Nanobody variants against LSm8

The surface our nanobody covers on the U6 snRNA-associated Sm-like protein LSm8 is built mostly from beta strands. They present a patch of isoleucine, leucine and aromatic side chains, accompanied by charged and polar residues on the strands and nearby loops. Every structure and every judgement about binding that follows comes from computation, and none from experiment.

Here is the target: MTQALEPFVNRVVSVITSDGRNIVGTMKGFDQSINVILDECHERVYSTNRGVEQVILGLYIIRGDNVALVGELDEELEARLDLSSIKAEPLNECKT

And here is the starting nanobody: EVQLVESGGGLVQPGRSLTLSCAASGFTGIFPLVTWYRQAPGKQRELVAFILGGLINYADSVKGRFTISRDNAKNSIYLQMNSLRPEDTALYYCAALELDPDDPRDQTTYWGQGTQVTVSS

Co-folded model of the target and the binder:
């Protein structure tokens, strides 16, 4: 399990939390409980009537029990995106 | 009130060593993450080392030369810097991340004021 995140270290990642947050930042490390450290990160907040808002978080820990998905950002695709034009419903909380 | 106070910086010749100390006081919450950052003039802040619980990690630029440690009895964090190079010249900050025990999504980072390290002939 812990080795699965090693390729993401020092990469810009998008993390989806169990409560539906999308947090983007540089992964600096993780522990054996999959607590994840992000630096220079922000939350992307979705709504149906405005573009995606970026809420600056800076240095942040995502607890392992709240991590639902981790993916590396495609920097080429990100350069083509206009977040201010993207409108969507926020993700629902993920119950276990 | 949470305070972090760095000490141990100075002017040293290349190849020498320094030990930085960060004394922490006033915290009442849980501090799972303690870090050292550095920032040189005109550059972005760089995370140099951290301790998260029992996990220790280093930036690639300092691996093998720097060692972070924590003394919980003294509430102190240390950075031993060996084989110093001119490119290690920077203002070094310790930081600690507090989690709200009632809501771990509510996190606060406390910063020290920094201690200057200058590596020059």
């Amino acid at each position: 399990m812990t080795q699965a995140l090693e390729p993401f270290v020092n990469r810009v990642v998008s993390v989806i939390t169990s409560d539906g947050r999308n947090i983007v930042g540089t992964m600096k490390g993780f522990d054996q409980s999959i607590n994840v450290i992000l630096d220079e990160c922000h939350e992307r907040v979705y709504s149906t009537n405005r573009g995606v808002e970026q809420v600056i978080l800076g240095l942040y820990i995502i607890r392992g029990d709240n991590v639902a998905l981790v993916g590396e950002l495609d920097e080429e695709l990100e350069a083509r995106l206009d977040l201010s034009s993207i409108k969507a419903e926020p993700l629902n909380e993920c119950k276990t | 009130e949470v305070q972090l106070v760095e000490s141990g910086g100075g002017l040293v010749q290349p190849g020498r060593s320094l030990t930085l100390s960060c004394a922490a006081s006033g915290f009442t919450g849980i501090f799972p993450l303690v870090t050292w950052y550095r920032q040189a003039p005109g550059k972005q802040r760089e995370l140099v080392a951290f301790i998260l619980g029992g996990l220790i990690n280093y930036a690639d630029s300092v691996k093998g030369r720097f060692t972070i440690s924590r003394d919980n009895a003294k509430n102190s964090i240390y950075l031993q810097m060996n084989s110093l190079r001119p490119e290690d010249t920077a203002l070094y900050y310790c930081a600690a991340l507090e989690l709200d025990p009632d809501d771990p999504r509510d996190q606060t980072t406390y910063w020290g004021q920094g201690t200057q390290v200058t590596v020059s002939s």

Numbering runs sequentially along each chain, with no antibody scheme. At the start, binder L33, F50, L52 and L97 lie against the strands, variously touching target I37, L59, Y60 and I61. Binder R45 and R105 form salt bridges with target D39 and D19, respectively. Each candidate is made from the best design so far, which we call the reference, and is compared with it.

We begin in CDR1, with L to Y at position 33. If this substitution were made, binding would probably be compromised. The leucine nestles against target I37, L59 and I61, whereas the tyrosine variant cannot be placed with confidence. A larger, rigid ring may simply fit poorly among these aliphatic side chains.

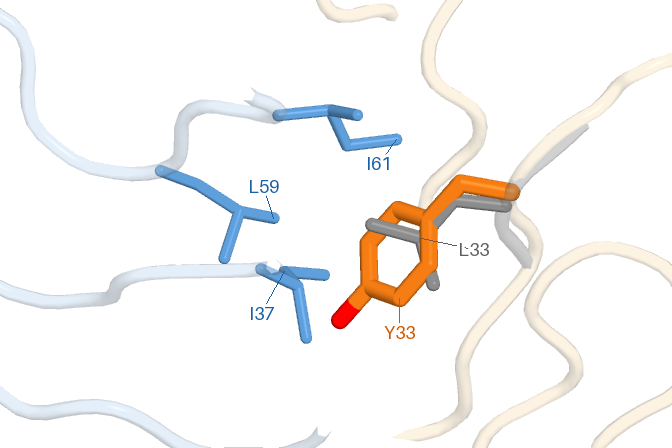
L to Y at binder position 33, with the old side chain gray, the new one orange, and target I37, L59 and I61 blue. Throughout, dashed lines are the polar contacts of just the one model drawn; some don't hold up in repeat predictions, and the text doesn't count them.

Taken alone, L to Q at position 33 may well bind far less tightly than the reference. Again the model offers no reliable arrangement to inspect. Glutamine is close to leucine in size, so the likely trouble is a polar amide facing hydrocarbon, with no side chain to hydrogen-bond to. We keep L33.

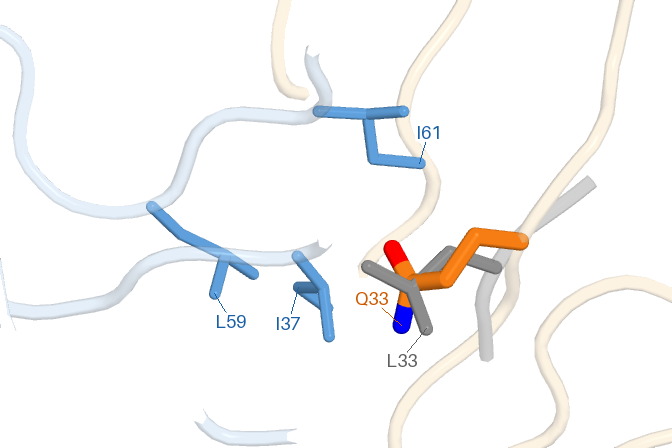
L to Q at binder position 33, beside target I37, L59 and I61.

In CDR2, L to M at position 52 is predicted to make binding stronger. Leucine touches target D31 and I37; methionine keeps both and also reaches target N35 and I61. Its longer, flexible chain seems to follow the surface better. This candidate becomes the reference.

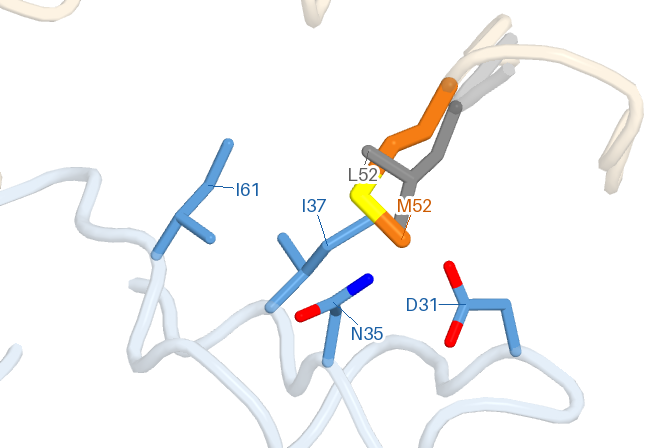
L to M at binder position 52, with target D31, N35, I37 and I61.

Swapping Q to N at position 107, in CDR3, is expected to leave a much weaker binder. The glutamine rests against target Y60 and I61 and hydrogen-bonds to the backbone of I61. Asparagine has the same amide on a shorter stalk and may fall short, though its placement is too uncertain to confirm that.

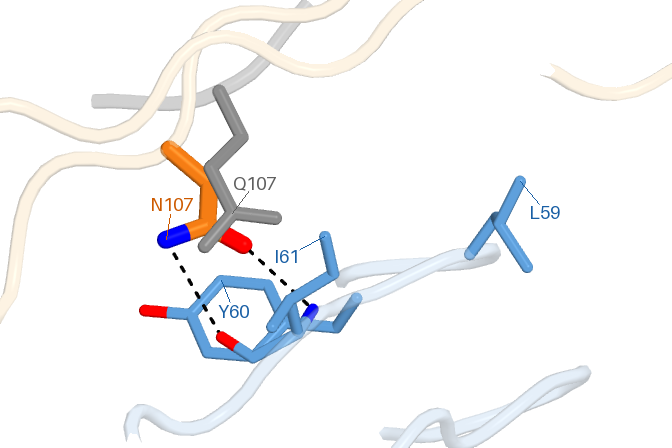
Q to N at binder position 107, near target L59, Y60 and I61.

If we changed D to K at position 106, next door, binding would probably be about the same. Neither side chain holds a steady contact with the target, which may be why reversing the charge matters so little. Elsewhere, binder N57 gains a hydrogen bond to the backbone of target K28, while binder M52 loses touch with target N35. The reference stands.

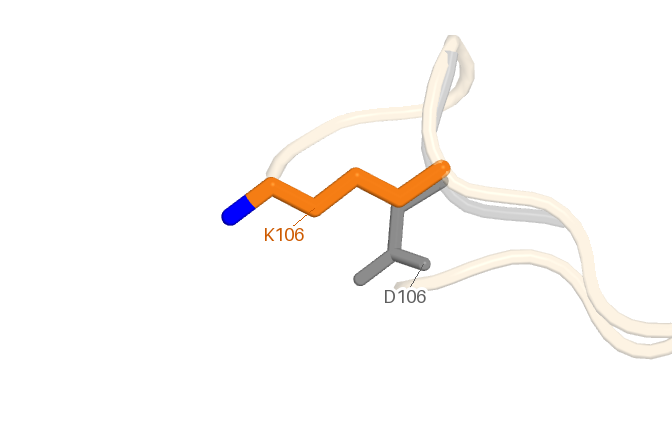
D to K at binder position 106, with no target residue close enough to draw.

The candidate with Q to M at position 107 may well bind far less tightly than the reference. Methionine has roughly the reach of glutamine, but lacks the amide that bonds to the backbone of target I61. No trustworthy binding geometry emerges, and we can only infer that length alone is insufficient.

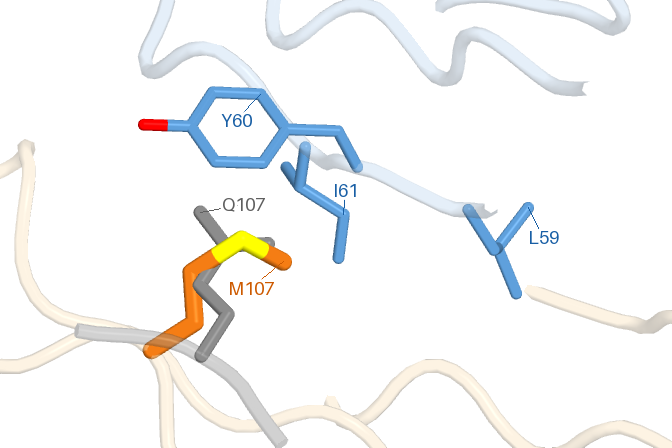
Q to M at binder position 107, near target L59, Y60 and I61.

Back in CDR1, P to A at position 32 makes the computed binding stronger. Proline lies against target I61, which alanine only grazes. Meanwhile binder R45 gains a salt bridge with target E40, and binder R105 stops leaning on target R21. The local contacts do not explain the gain; perhaps the loop settles better without proline. We carry A32 forward alongside M52.

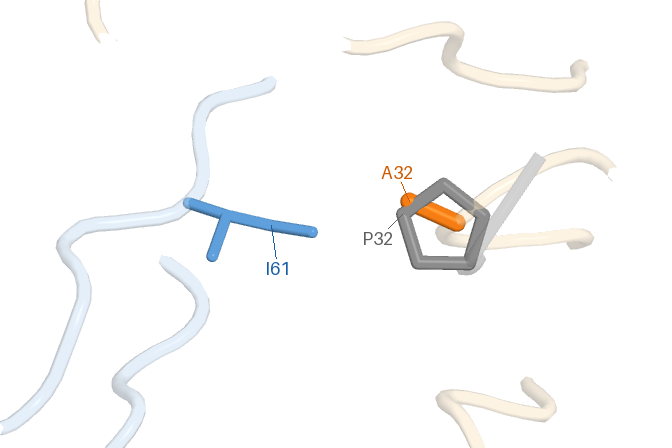
P to A at binder position 32, beside target I61.

Exchanging Q for L at position 107 is predicted to leave a far weaker binder, and the model cannot settle on how it sits. Leucine could in principle cover target Y60 and I61, but its side chain cannot form glutamine's hydrogen bond. With asparagine and methionine, this suggests that the position needs both reach and an amide.

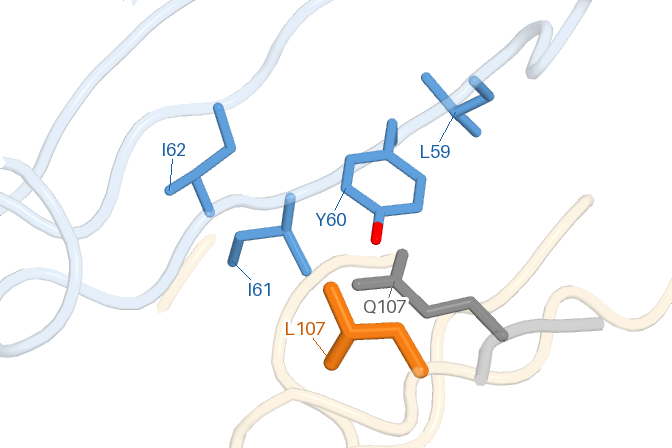
Q to L at binder position 107, with target L59, Y60, I61 and I62.

If L to R at position 55 were made in CDR2, binding would be expected to suffer. Leucine contacts target F30 and D31, and arginine retains only D31, forming no salt bridge despite the opposite charges. Binder F50 picks up target G29, but that apparently fails to repay the lost hydrophobic contact. L55 stays.

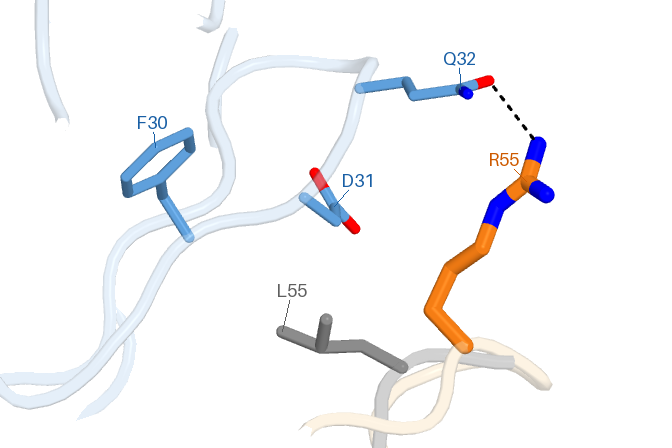
L to R at binder position 55, with target F30, D31 and Q32.

On its own, T to N at position 35, in CDR1, is predicted to bind much less tightly than the reference. Both side chains merely brush target L59, although the salt bridge between binder R45 and target E40 disappears. The direct contacts do not account for so large a drop. Beta-branched threonine may help support the nanobody's own strand, and we retain it.

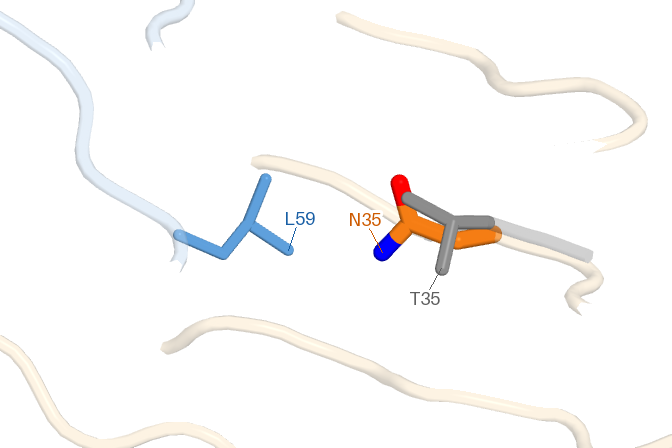
T to N at binder position 35, beside target L59.

In CDR3, L to K at position 97 makes the modelled binding weaker. Leucine sits against target L59 and I61; lysine still touches I61 and hydrogen-bonds to the backbone of L59. Binder L55 and L99 gain some packing, but binder Y37 and R45 both lose their hold on target D39. Accommodating a charge here seems to disturb other parts of the interface.

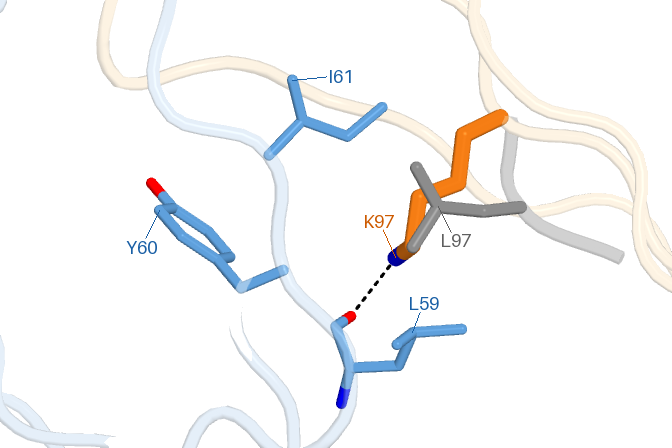
L to K at binder position 97, with target L59, Y60 and I61.

Swapping L to E at position 99, further along CDR3, is expected to leave a stronger binder. The leucine has no lasting partner, whereas glutamate forms a salt bridge with target R63. Binder R105 also ceases to sit close to the like charge of target R21. Better charge matching is the likely benefit, and E99 joins A32 and M52 in the reference.

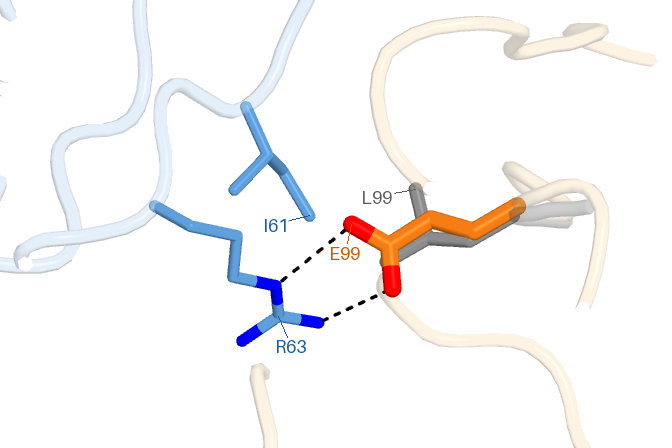
L to E at binder position 99, with target I61 and R63.

If we changed M to A at position 52, predicted binding would be compromised. Methionine spans target D31, N35, I37 and I61, while alanine reaches only I37. A new hydrogen bond from binder N57 to the backbone of target K28 does not appear to compensate. As with leucine, less coverage goes with a poorer result, so M52 stays.

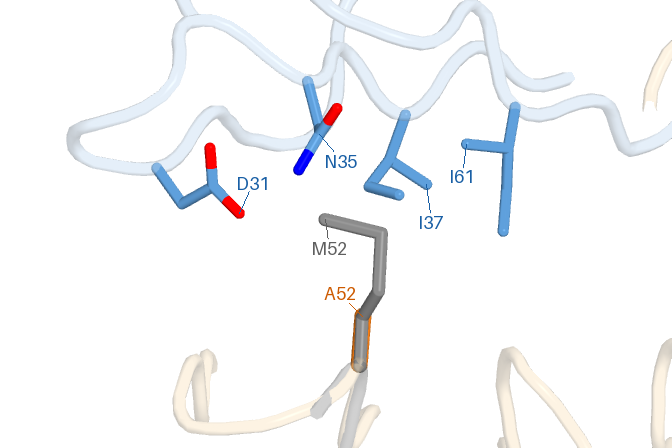
M to A at binder position 52, with target D31, N35, I37 and I61.

Taken alone, L to R at position 97 may well bind far less tightly than the reference. Here the leucine contacts target L59, Y60 and I61, and the arginine variant yields no dependable model of the complex. Like lysine, it probably brings a long, charged side chain to a place better suited to compact hydrocarbon.

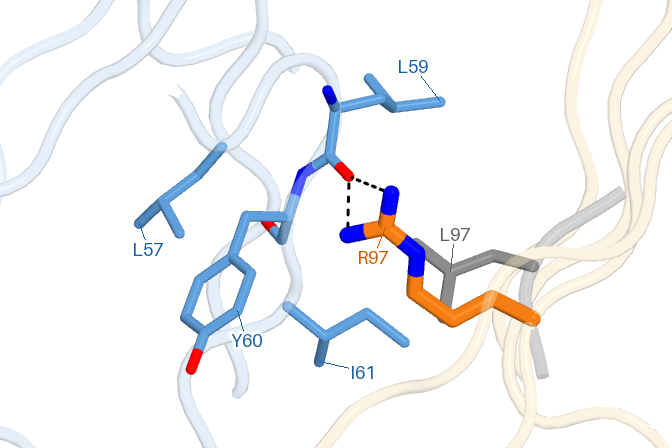
L to R at binder position 97, with target L57, L59, Y60 and I61.

In CDR2, F to D at position 50 is computed to make binding weaker. The phenyl ring lies against target K28 and I37, and aspartate scarcely reaches either. You might expect it to pair with the lysine, but no salt bridge appears, so packing seems to be lost with nothing in return.

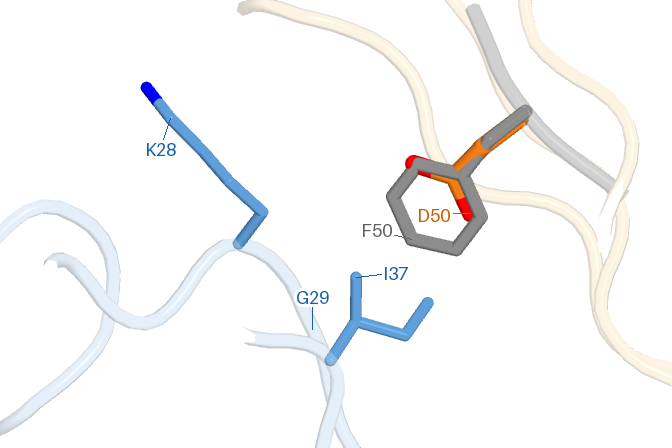
F to D at binder position 50, with target K28, G29 and I37.

Swapping D to P at position 106 is predicted to leave a weaker binder. Neither residue engages the target steadily, so contacts give us no explanation. Since lysine is tolerated here, the lost negative charge is an unlikely cause. Proline may instead constrain the backbone between binder R105 and Q107, both of which do meet the target.

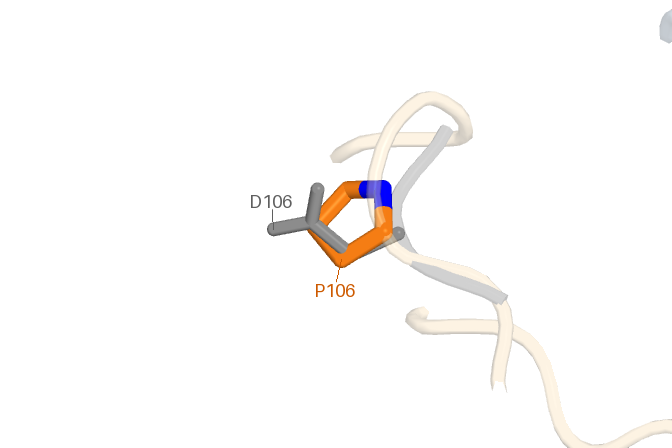
D to P at binder position 106, with no target residue near enough to show.

If L to V at position 97 were made, modelled binding would be essentially untouched. Valine keeps target L59 but gives up Y60 and I61. In possible compensation, binder Y37 now touches target L59, and binder T109 hydrogen-bonds to that residue's backbone. A smaller hydrophobic residue seems acceptable, but with no gain we keep leucine.

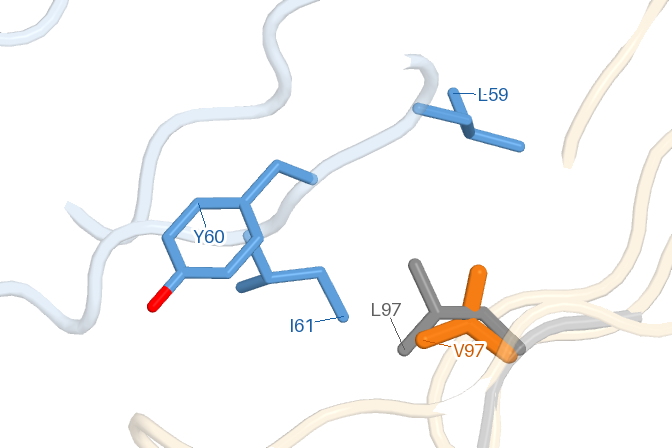
L to V at binder position 97, with target L59, Y60 and I61.

By itself, F to Y at position 50 is expected to bind about as tightly as the reference. Tyrosine preserves the packing against target K28 and I37 and adds a hydrogen bond to the backbone of K28. That bond may only repay the cost of taking the hydroxyl out of water. Set beside aspartate, this points to the ring as what matters. F50 stays.

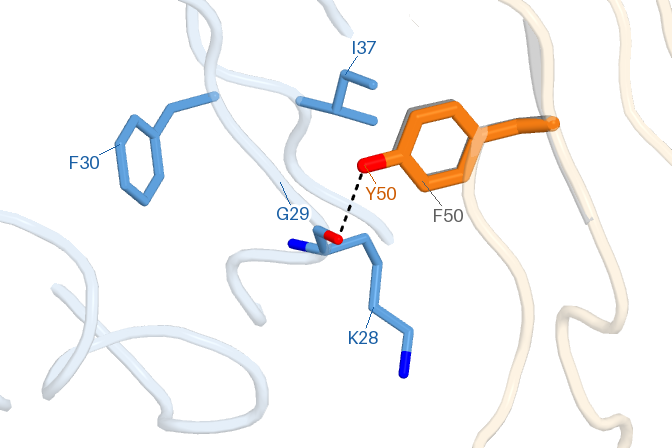
F to Y at binder position 50, with target K28, G29, F30 and I37.

E to D at position 99 makes predicted binding weaker. The charge is the same, but the salt bridge to target R63 vanishes, and binder R105 again crowds the positively charged target R21. Aspartate, shorter by a methylene group, probably cannot span the gap, so we keep glutamate.

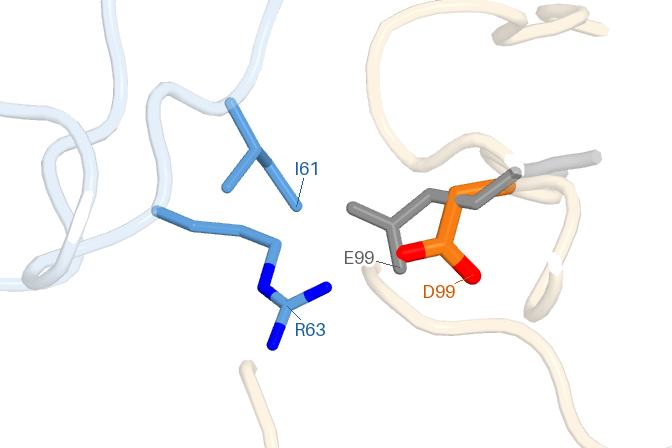
E to D at binder position 99, with target I61 and R63.

The best design of the series therefore combines P to A at position 32, L to M at position 52 and L to E at position 99. It is predicted to bind far better than the start, with a confidently modelled interface.

Its sequence is: EVQLVESGGGLVQPGRSLTLSCAASGFTGIFALVTWYRQAPGKQRELVAFIMGGLINYADSVKGRFTISRDNAKNSIYLQMNSLRPEDTALYYCAALEEDPDDPRDQTTYWGQGTQVTVSS

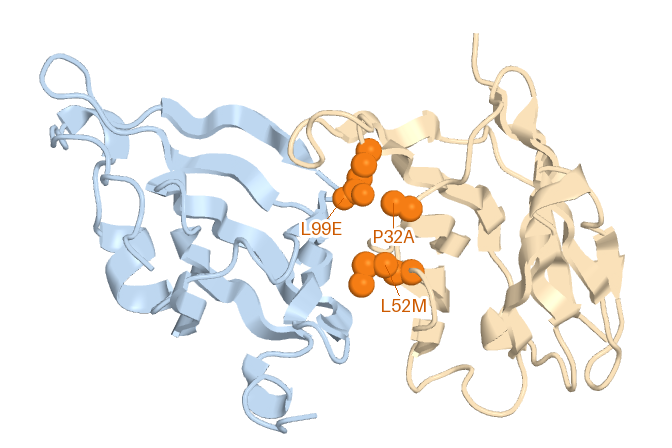
The final complex, with the target pale blue, the binder pale orange, and side chains that differ from the start as orange spheres.

So what does this target want? The predictions favor hydrophobic cover over target I37, L59 and I61. On the binder, that means leucine at 33, methionine at 52, leucine or valine at 97, and an aromatic ring at 50, with leucine at 55 extending the cover to target F30. They also favor polar side chains of sufficient reach: glutamine at 107 for the backbone of target I61, and glutamate at 99 for target R63. Binder Y37 and R45 hold target D39, and binder R105 pairs with target D19, although no candidate tests those positions.

Alanine at binder position 32 and threonine at 35 are preferred despite little direct contact. The predictions argue against polar or bulky residues at 33, positive charge at 55 or 97, proline at 106, losing the amide at 107, and shortening the side chains at 50, 52, 99 or 107.